# Mutating an antibody Fv against a polymer-forming cytoskeletal protein

The target was a polymer-forming cytoskeletal protein, or possibly one domain of it: MNTIIINGQRFNTSGNNISVTNNQVIVDGKVVQGNLSGIVEVKFEGDLASLKCNGSATVNGNVFGSVNAGGSVDCGDVGKNIDAGGSVTCGFVGGNIDAGGSVRYKK

The starting design was an antibody Fv: VH: EVTLKESGPALVKPTQTLTLTCTFSGFSVSDSGVVAGWIRQPPGKALEWLANIDYKDDKHYNPSLKNRLTISKDTSKNQVVLTMTNMDPVDTATYYCARMGKGQDKVWGQGTMVTVSS VL: DIQMTQSPSSLSASVGDRVTITCLASEDINNILAWYQQKPGKAPKLLIYAASNLASGVPSRFSGSGSGTDYTLTISSLQPEDFATYYCQQSLEAHKTFGGGTKVEIK

The two are predicted to dock like this:
Amino acid sequence: MNTIIINGQRFNTSGNNISVTNNQVIVDGKVVQGNLSGIVEVKFEGDLASLKCNGSATVNGNVFGSVNAGGSVDCGDVGKNIDAGGSVTCGFVGGNIDAGGSVRYKK
Amino acid sequence: EVTLKESGPALVKPTQTLTLTCTFSGFSVSDSGVVAGWIRQPPGKALEWLANIDYKDDKHYNPSLKNRLTISKDTSKNQVVLTMTNMDPVDTATYYCARMGKGQDKVWGQGTMVTVSS
Amino acid sequence: DIQMTQSPSSLSASVGDRVTITCLASEDINNILAWYQQKPGKAPKLLIYAASNLASGVPSRFSGSGSGTDYTLTISSLQPEDFATYYCQQSLEAHKTFGGGTKVEIK
Repeated sequence: MNTIIINGQRFNTSGNNISVTNNQVIVDGKVVQGNLSGIVEVKFEGDLASLKCNGSATVNGNVFGSVNAGGSVDCGDVGKNIDAGGSVTCGFVGGNIDAGGSVRYKK
Repeated sequence: EVTLKESGPALVKPTQTLTLTCTFSGFSVSDSGVVAGWIRQPPGKALEWLANIDYKDDKHYNPSLKNRLTISKDTSKNQVVLTMTNMDPVDTATYYCARMGKGQDKVWGQGTMVTVSS
Repeated sequence: DIQMTQSPSSLSASVGDRVTITCLASEDINNILAWYQQKPGKAPKLLIYAASNLASGVPSRFSGSGSGTDYTLTISSLQPEDFATYYCQQSLEAHKTFGGGTKVEIK
């Protein structure tokens, strides 16, 4: 079971494919939260299959697939690619990193 | 479409402070993931990075030009501003603003030529 | 500071030639590297990001390769519009250093 924290609100889910827009949280293709506003900052507790969000993301866990974020990313190991508009702090990365800001990763 | 346009003086006297403004169209400087920066190029020479600022107002500067540079945002005007103090003739260059985004979001302005002379 | 050493500083070539330009980073940058083309009086134009990804609208005769500290831009068959100066840029660090440039001229 995984925990998503969106602007201080806590959600529990068994899904692990996460997409966050400016106004919705989508887990495994289903909307689980609507009516978000402003800049959406995401914290995730647990491991993910994938992560896509329009804002910044913090994952206390690993991502086995790819991460695509509009903002900055802070996470554990990433199995495939990271694409971030801002900065990246992570563990090992199996694929490529593309970031607008700085990158810190395990070599 | 996304565009960036530099504005500022074409001529600056030695010791004066240069202020350059980059105006953004097609996105907001406060949009998540926006990283904007300034790069200069002296005539016939290589590109030199100067500074960047991100959407969270985190700032980074070229260490060789430390204490001369200040970068800031004016979100009400959708602008990024560079200030460079104590200008010298060696600072004569074309100054570019750029968005340093992911993938295709690496976009440059046209540049503005700044000449530093008496 | 990550230093980017670009070679050659200039080269002369004919239309149809295969052109290779190299960039050597002072430390491992894990493919976090872009290639730009600059024509006189114009701003640089993105060619390649993440070392090997072709930017949209860039002809397929351009390619990027390399890993670790050694990176290469290749033009497989030089065209008249390819006579320009080429720069590499690392994006691993916050201070995004450029190579010294390679001017490609008509032989």

Binder residues are labelled HC (heavy chain) or LC (light chain), and unlabelled residues belong to the target. Numbering is sequential along each chain. Every structure, gain, loss and tie described here was computed rather than measured.

The Fv sat across the target's strands and glycine-rich loops. HC Tyr55 lay against Gly71, HC Lys102 reached Asn68, and HC Lys106 formed a salt bridge with Asp98. The light chain covered Ile97, Val103 and Tyr105. This design was the first running best.

1. HC Ser32Gln + HC Val35Thr + HC Gly101Ser + LC Asn31His replaced a valine resting on Gly100 and three residues that only grazed the target. Predicted affinity was far lower. The variant had no reliable placement, so contacts cannot explain the drop.

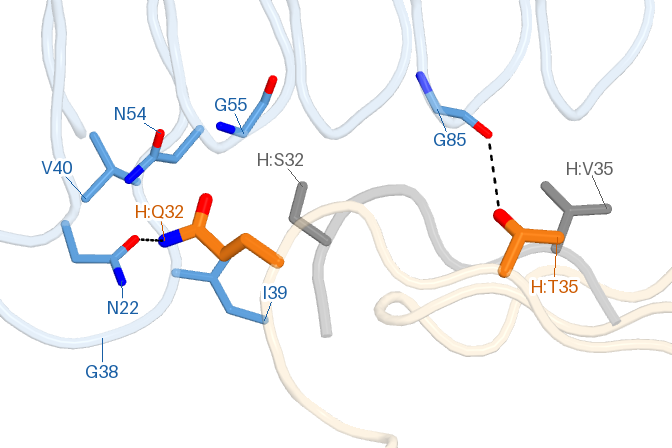
HC Ser32Gln + HC Val35Thr near Val40, Asn54 and Gly55, with old side chains gray, new ones orange and target residues blue. Throughout, dashed lines are the polar contacts of just the one model drawn; only those that persist from model to model count as bonds in the text.

2. HC Lys56Tyr + LC Ile32Phe changed a lysine near Ser56 and an isoleucine packed against Ile97 and Val103. The pair underperformed badly in silico. Its binding position was uncertain, but phenylalanine may have been too bulky for the isoleucine's spot.

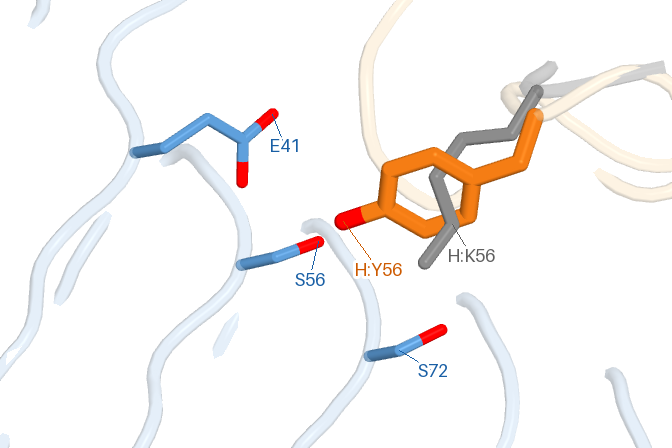
HC Lys56Tyr laid onto the earlier pose, near Glu41, Ser56 and Ser72.

3. HC Gly33Ala + HC Tyr55Arg + LC Ser91Asn + LC Leu92Asp altered hydrogen-bond partners of Gly70, Ser56 and Val103, plus a serine near Ala99. The modelled interaction got weaker. No clear arrangement emerged, though placing a charged aspartate against hydrophobic Val103 was a plausible cost.

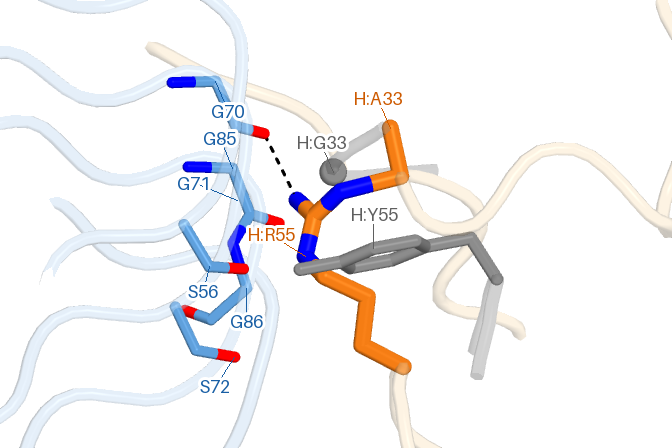
HC Tyr55Arg + HC Gly33Ala near Ser56, Gly70 and Gly71.

4. HC Gly33Gln + HC Tyr55Thr + LC Tyr49His + LC Glu93Ser replaced the partners of Gly70 and Ser56, and residues skimming Asp98 and Ser102. Predicted affinity was about the same, and the mutations were not kept. HC Gln33 rested on Gly70 and Gly71, HC Thr55 met Ser72 and Gly86, and LC His49 hydrogen-bonded to Asp98, perhaps offsetting the lost hydrogen bonds.

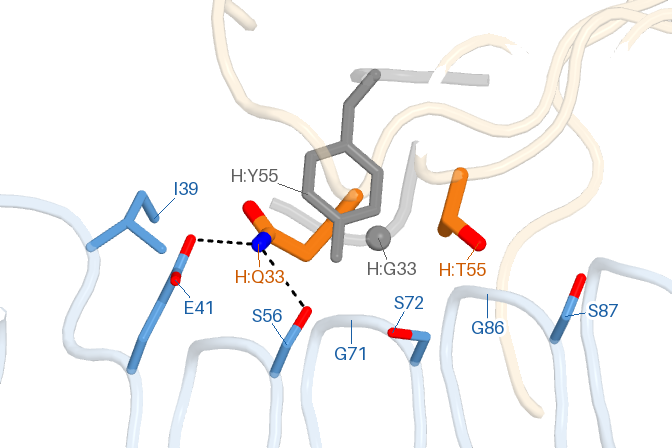
HC Gly33Gln + HC Tyr55Thr near Gly71, Ser72 and Gly86.

5. HC Tyr55Asn + HC Lys102Asn + LC Asn30Met + LC Leu92Trp changed residues touching Ser56, Asn68, Tyr105 and Val103, respectively. The set was expected to hurt greatly. New contacts could not be assigned, but asparagine was probably too short to match the lysine's reach.

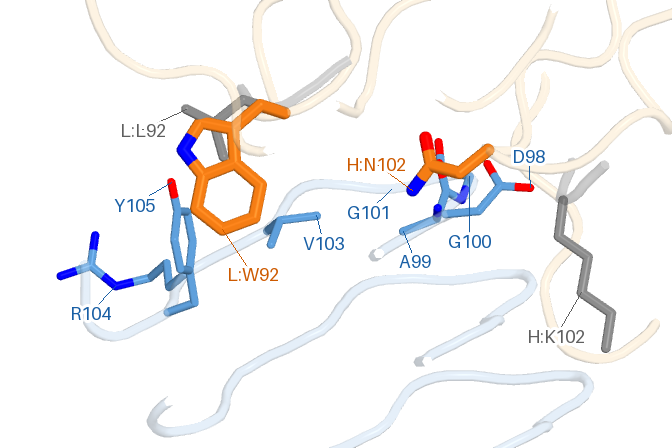
LC Leu92Trp + HC Lys102Asn laid onto the earlier pose, with Asp98, Val103 and Tyr105.

6. HC Ser30Lys + HC Gly33His + HC Val35Tyr + LC Tyr49Lys replaced residues beside Ile39, Gly70, Gly100 and Asp98, respectively. The variant roughly tied in silico, and the start remained the running best. HC His33 hydrogen-bonded to Ser56, HC Tyr35 covered Gly100 and Gly101, and LC Lys49 formed salt bridges with Asp83 and Asp98. These added contacts leave the tie unexplained.

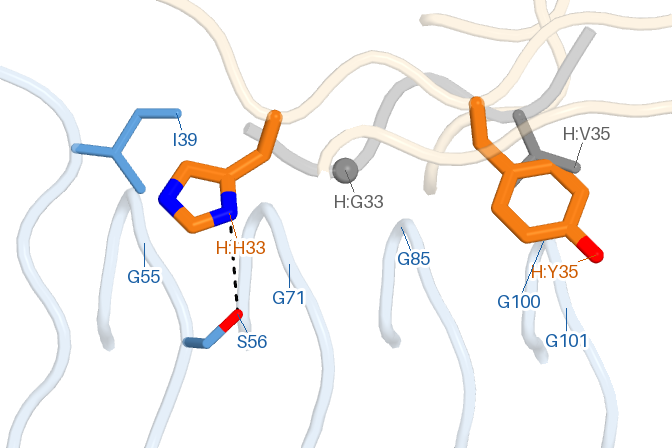
HC Gly33His + HC Val35Tyr near Ser56, Gly100 and Gly101.

7. HC Val35Leu + HC Tyr55Trp + LC Glu93Lys + LC Ala94Tyr changed the residues lying on Gly100 and Gly71, and two that brushed Ser102. Predicted affinity was higher, making this the running best. HC Leu35 stayed on Gly100, HC Trp55 lay across Gly71 and Gly86, and LC Tyr94 covered Gly101 and Ser102 while hydrogen-bonding to Ser87. Glycines leave backbone exposed, which probably suited the broad rings, although no mutation was tested alone.

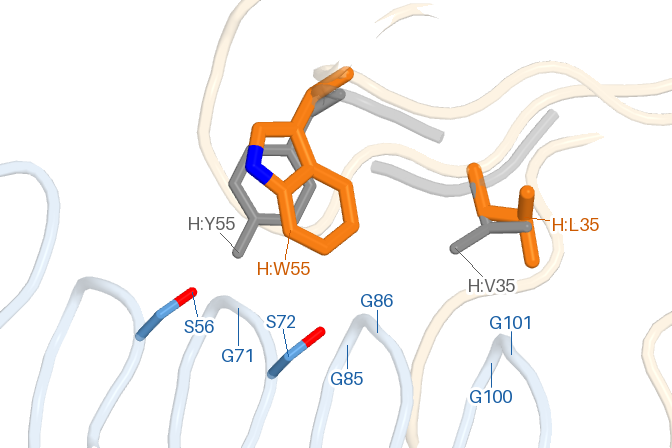
HC Tyr55Trp + HC Val35Leu near Gly71, Gly86 and Gly100.

8. HC Gly33His + HC Lys102Gly + LC Leu92Asn replaced a glycine now only grazing Gly70, the lysine bonded to Asn68 and Ala69, and the leucine on Val103. The modelled interaction got much weaker. No dependable structure resulted, but losing the lysine's hydrogen bonds and the leucine's packing likely contributed.

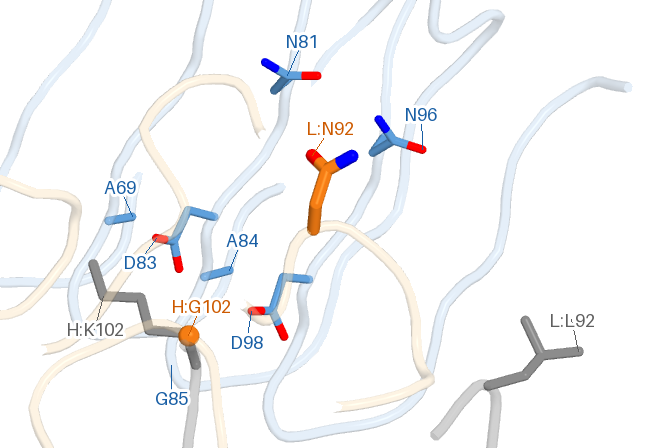
HC Lys102Gly + LC Leu92Asn, with Ala69, Asp83 and Ala84.

9. HC Ser32Ala + LC Ile32Ala + LC Lys93Glu changed the isoleucine on Ile97 and Val103, plus residues loosely beside Gly55 and Ser102. The variant underperformed in silico. LC Ala32 scarcely reached Ile97, and LC Tyr49 lost its packing against Asp98. A new hydrogen bond from LC Asn31 to Asn96 apparently could not compensate.

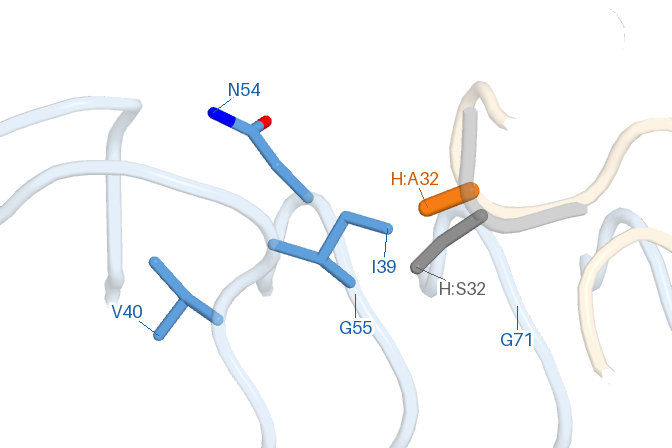
HC Ser32Ala near Ile39, Asn54 and Gly55.

10. HC Gly101Leu + LC Ile32Val + LC Ala50Gln + LC Asn53Met shortened that same isoleucine and enlarged residues close to Gly100 and Asn96. Predicted affinity was much lower. The Fv could not be placed with confidence, so crowding and lost packing are only guesses.

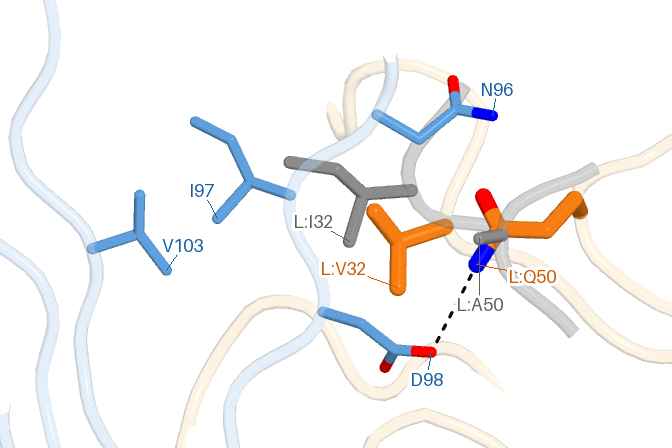
LC Ile32Val + LC Ala50Gln near Asn96, Ile97 and Val103.

11. HC Trp55Tyr + LC Ile32Gln + LC Tyr94Ser altered the rings on Gly71 and Gly101 and the isoleucine on Ile97. Together they were expected to hurt severely. The geometry was unresolved, but all three gave up hydrophobic surface, a likely cause.

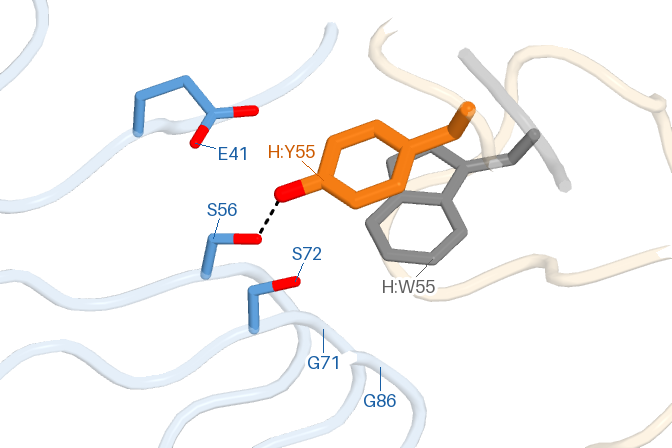
HC Trp55Tyr near Ser56, Gly71 and Gly86.

12. HC Gly33Thr + HC Gly103Asn + LC Ile32Tyr + LC Lys96Thr replaced a glycine near Gly70, another whose backbone bonded to Asp98, the isoleucine on Ile97, and a lysine bonded to Gly100 and Gly101. The variant underperformed by a wide margin in silico. No trustworthy complex emerged; the larger residues may not have fitted where the binder lay close.

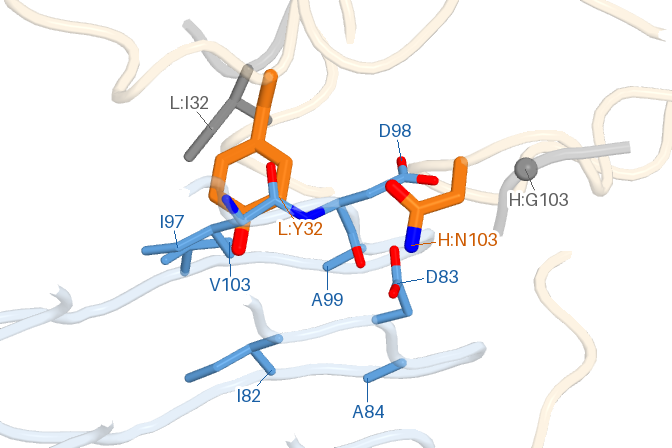
LC Ile32Tyr + HC Gly103Asn laid onto the earlier pose, near Ile97, Asp98 and Val103.

13. HC Ser32Val + LC Lys93Glu changed a serine skirting Val40 and Gly55 and a lysine just brushing Gly101 and Ser102. The modelled interaction got stronger, and both mutations joined the running best. HC Val32 settled against Val40 and Gly55, while LC Glu93 stayed peripheral. That suggests the new hydrophobic contact mattered, though the charge reversal may also have contributed.

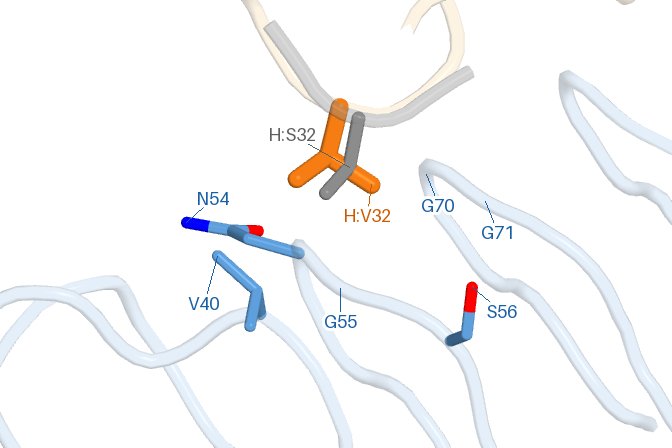
HC Ser32Val near Val40, Asn54 and Gly55.

14. HC Leu35Val + HC Met100Gln + LC Ser91Arg replaced the leucine on Gly100 and two residues making only glancing contact nearby. Predicted affinity was higher, and all three were carried forward. LC Arg91 formed a salt bridge with Asp98 and hydrogen-bonded to the Ala99 backbone. HC Gln100 bonded to the backbone of Gly100, which HC Val35 still covered. Pairing these polar groups probably outweighed the bond lost between LC Lys96 and Gly100.

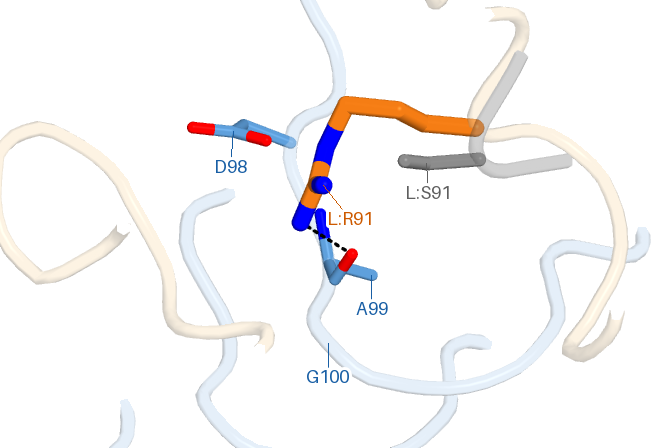
LC Ser91Arg near Asp98, Ala99 and Gly100.

15. HC Gln100Leu + LC Asn30Tyr + LC Leu92Asn + LC Lys96Arg changed the partners of Gly100, Tyr105, Val103 and Gly101, respectively. The modelled interaction got far weaker. HC Leu100 lacked the glutamine's hydrogen bond, LC Asn92 made no lasting contact, and LC Tyr94 let go of Ser87. These losses likely exceeded the gains from LC Tyr30 reaching Lys107 and LC Arg96 bonding to Gly100.

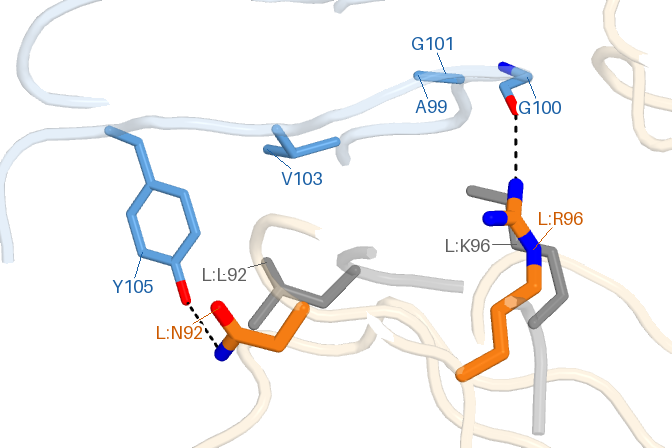
LC Leu92Asn + LC Lys96Arg near Gly100, Gly101 and Val103.

16. HC Gly33Tyr + HC Trp55Gln replaced a glycine hovering near Gly71 and Gly86 and the tryptophan packed against them. The pair was expected to hurt substantially. HC Tyr33 took over that patch, HC Gln55 merely grazed Ile39, and HC Val32 and HC Gln100 lost their holds. A ring placed here may have shifted the neighbouring loops.

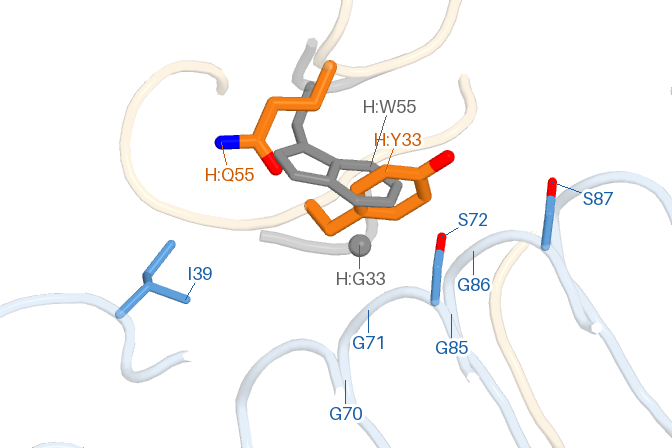
HC Gly33Tyr + HC Trp55Gln near Gly70, Gly71 and Gly86.

17. LC Arg91Ser + LC Leu92Gly + LC Tyr94Phe altered the residues holding Asp98, Val103 and Ser87. Predicted affinity was far lower. The arginine's salt bridge disappeared, LC Gly92 hardly met Val103, and LC Phe94 rested on Ser102 and Arg104 with no hydroxyl for Ser87. The combined losses along this loop probably explain the drop.

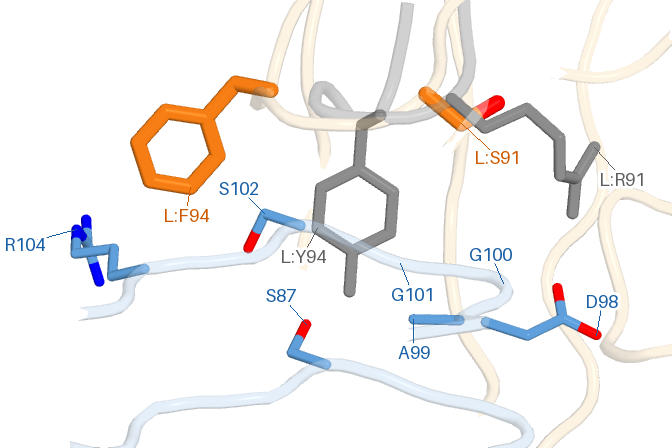
LC Tyr94Phe + LC Arg91Ser near Ser87, Asp98 and Ser102.

The best design overall came from trial 14: VH: EVTLKESGPALVKPTQTLTLTCTFSGFSVSDVGVVAGWIRQPPGKALEWLANIDWKDDKHYNPSLKNRLTISKDTSKNQVVLTMTNMDPVDTATYYCARQGKGQDKVWGQGTMVTVSS VL: DIQMTQSPSSLSASVGDRVTITCLASEDINNILAWYQQKPGKAPKLLIYAASNLASGVPSRFSGSGSGTDYTLTISSLQPEDFATYYCQQRLEYHKTFGGGTKVEIK

It differed from the start by HC Ser32Val + HC Tyr55Trp + HC Met100Gln + LC Ser91Arg + LC Ala94Tyr, since HC Val35 and LC Glu93 had both been restored. It far outperformed the start in silico, with an interface predicted at moderate confidence.

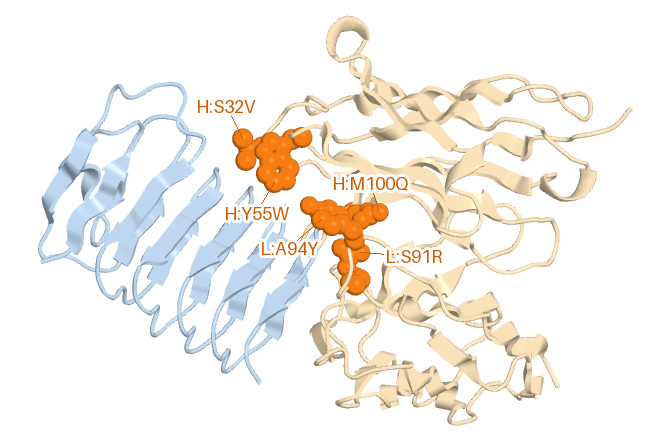
The final complex, with the target pale blue, the binder pale orange and side chains that differ from the start as orange spheres.

Against this target, the predictions favor broad aromatic rings over the glycine-rich loops: HC Trp55 on Gly71 and Gly86, and LC Tyr94 on Gly101, with a hydrogen bond to Ser87. They favor aliphatic side chains on the hydrophobic spots, with HC Val32 against Val40, LC Ile32 against Ile97 and Val103, and LC Leu92 against Val103. Positive charge suits Asp98, supplied by LC Arg91 and HC Lys106, while long hydrogen-bond donors such as HC Gln100, HC Lys102 and LC Lys96 suit the exposed backbone.

The predictions discourage replacing LC Ile32 or LC Leu92, shortening HC Lys102, and adding side chains at HC Gly101 or HC Gly103. Every variant that did so underperformed in silico, although each also carried other mutations, so no single position can take all the blame.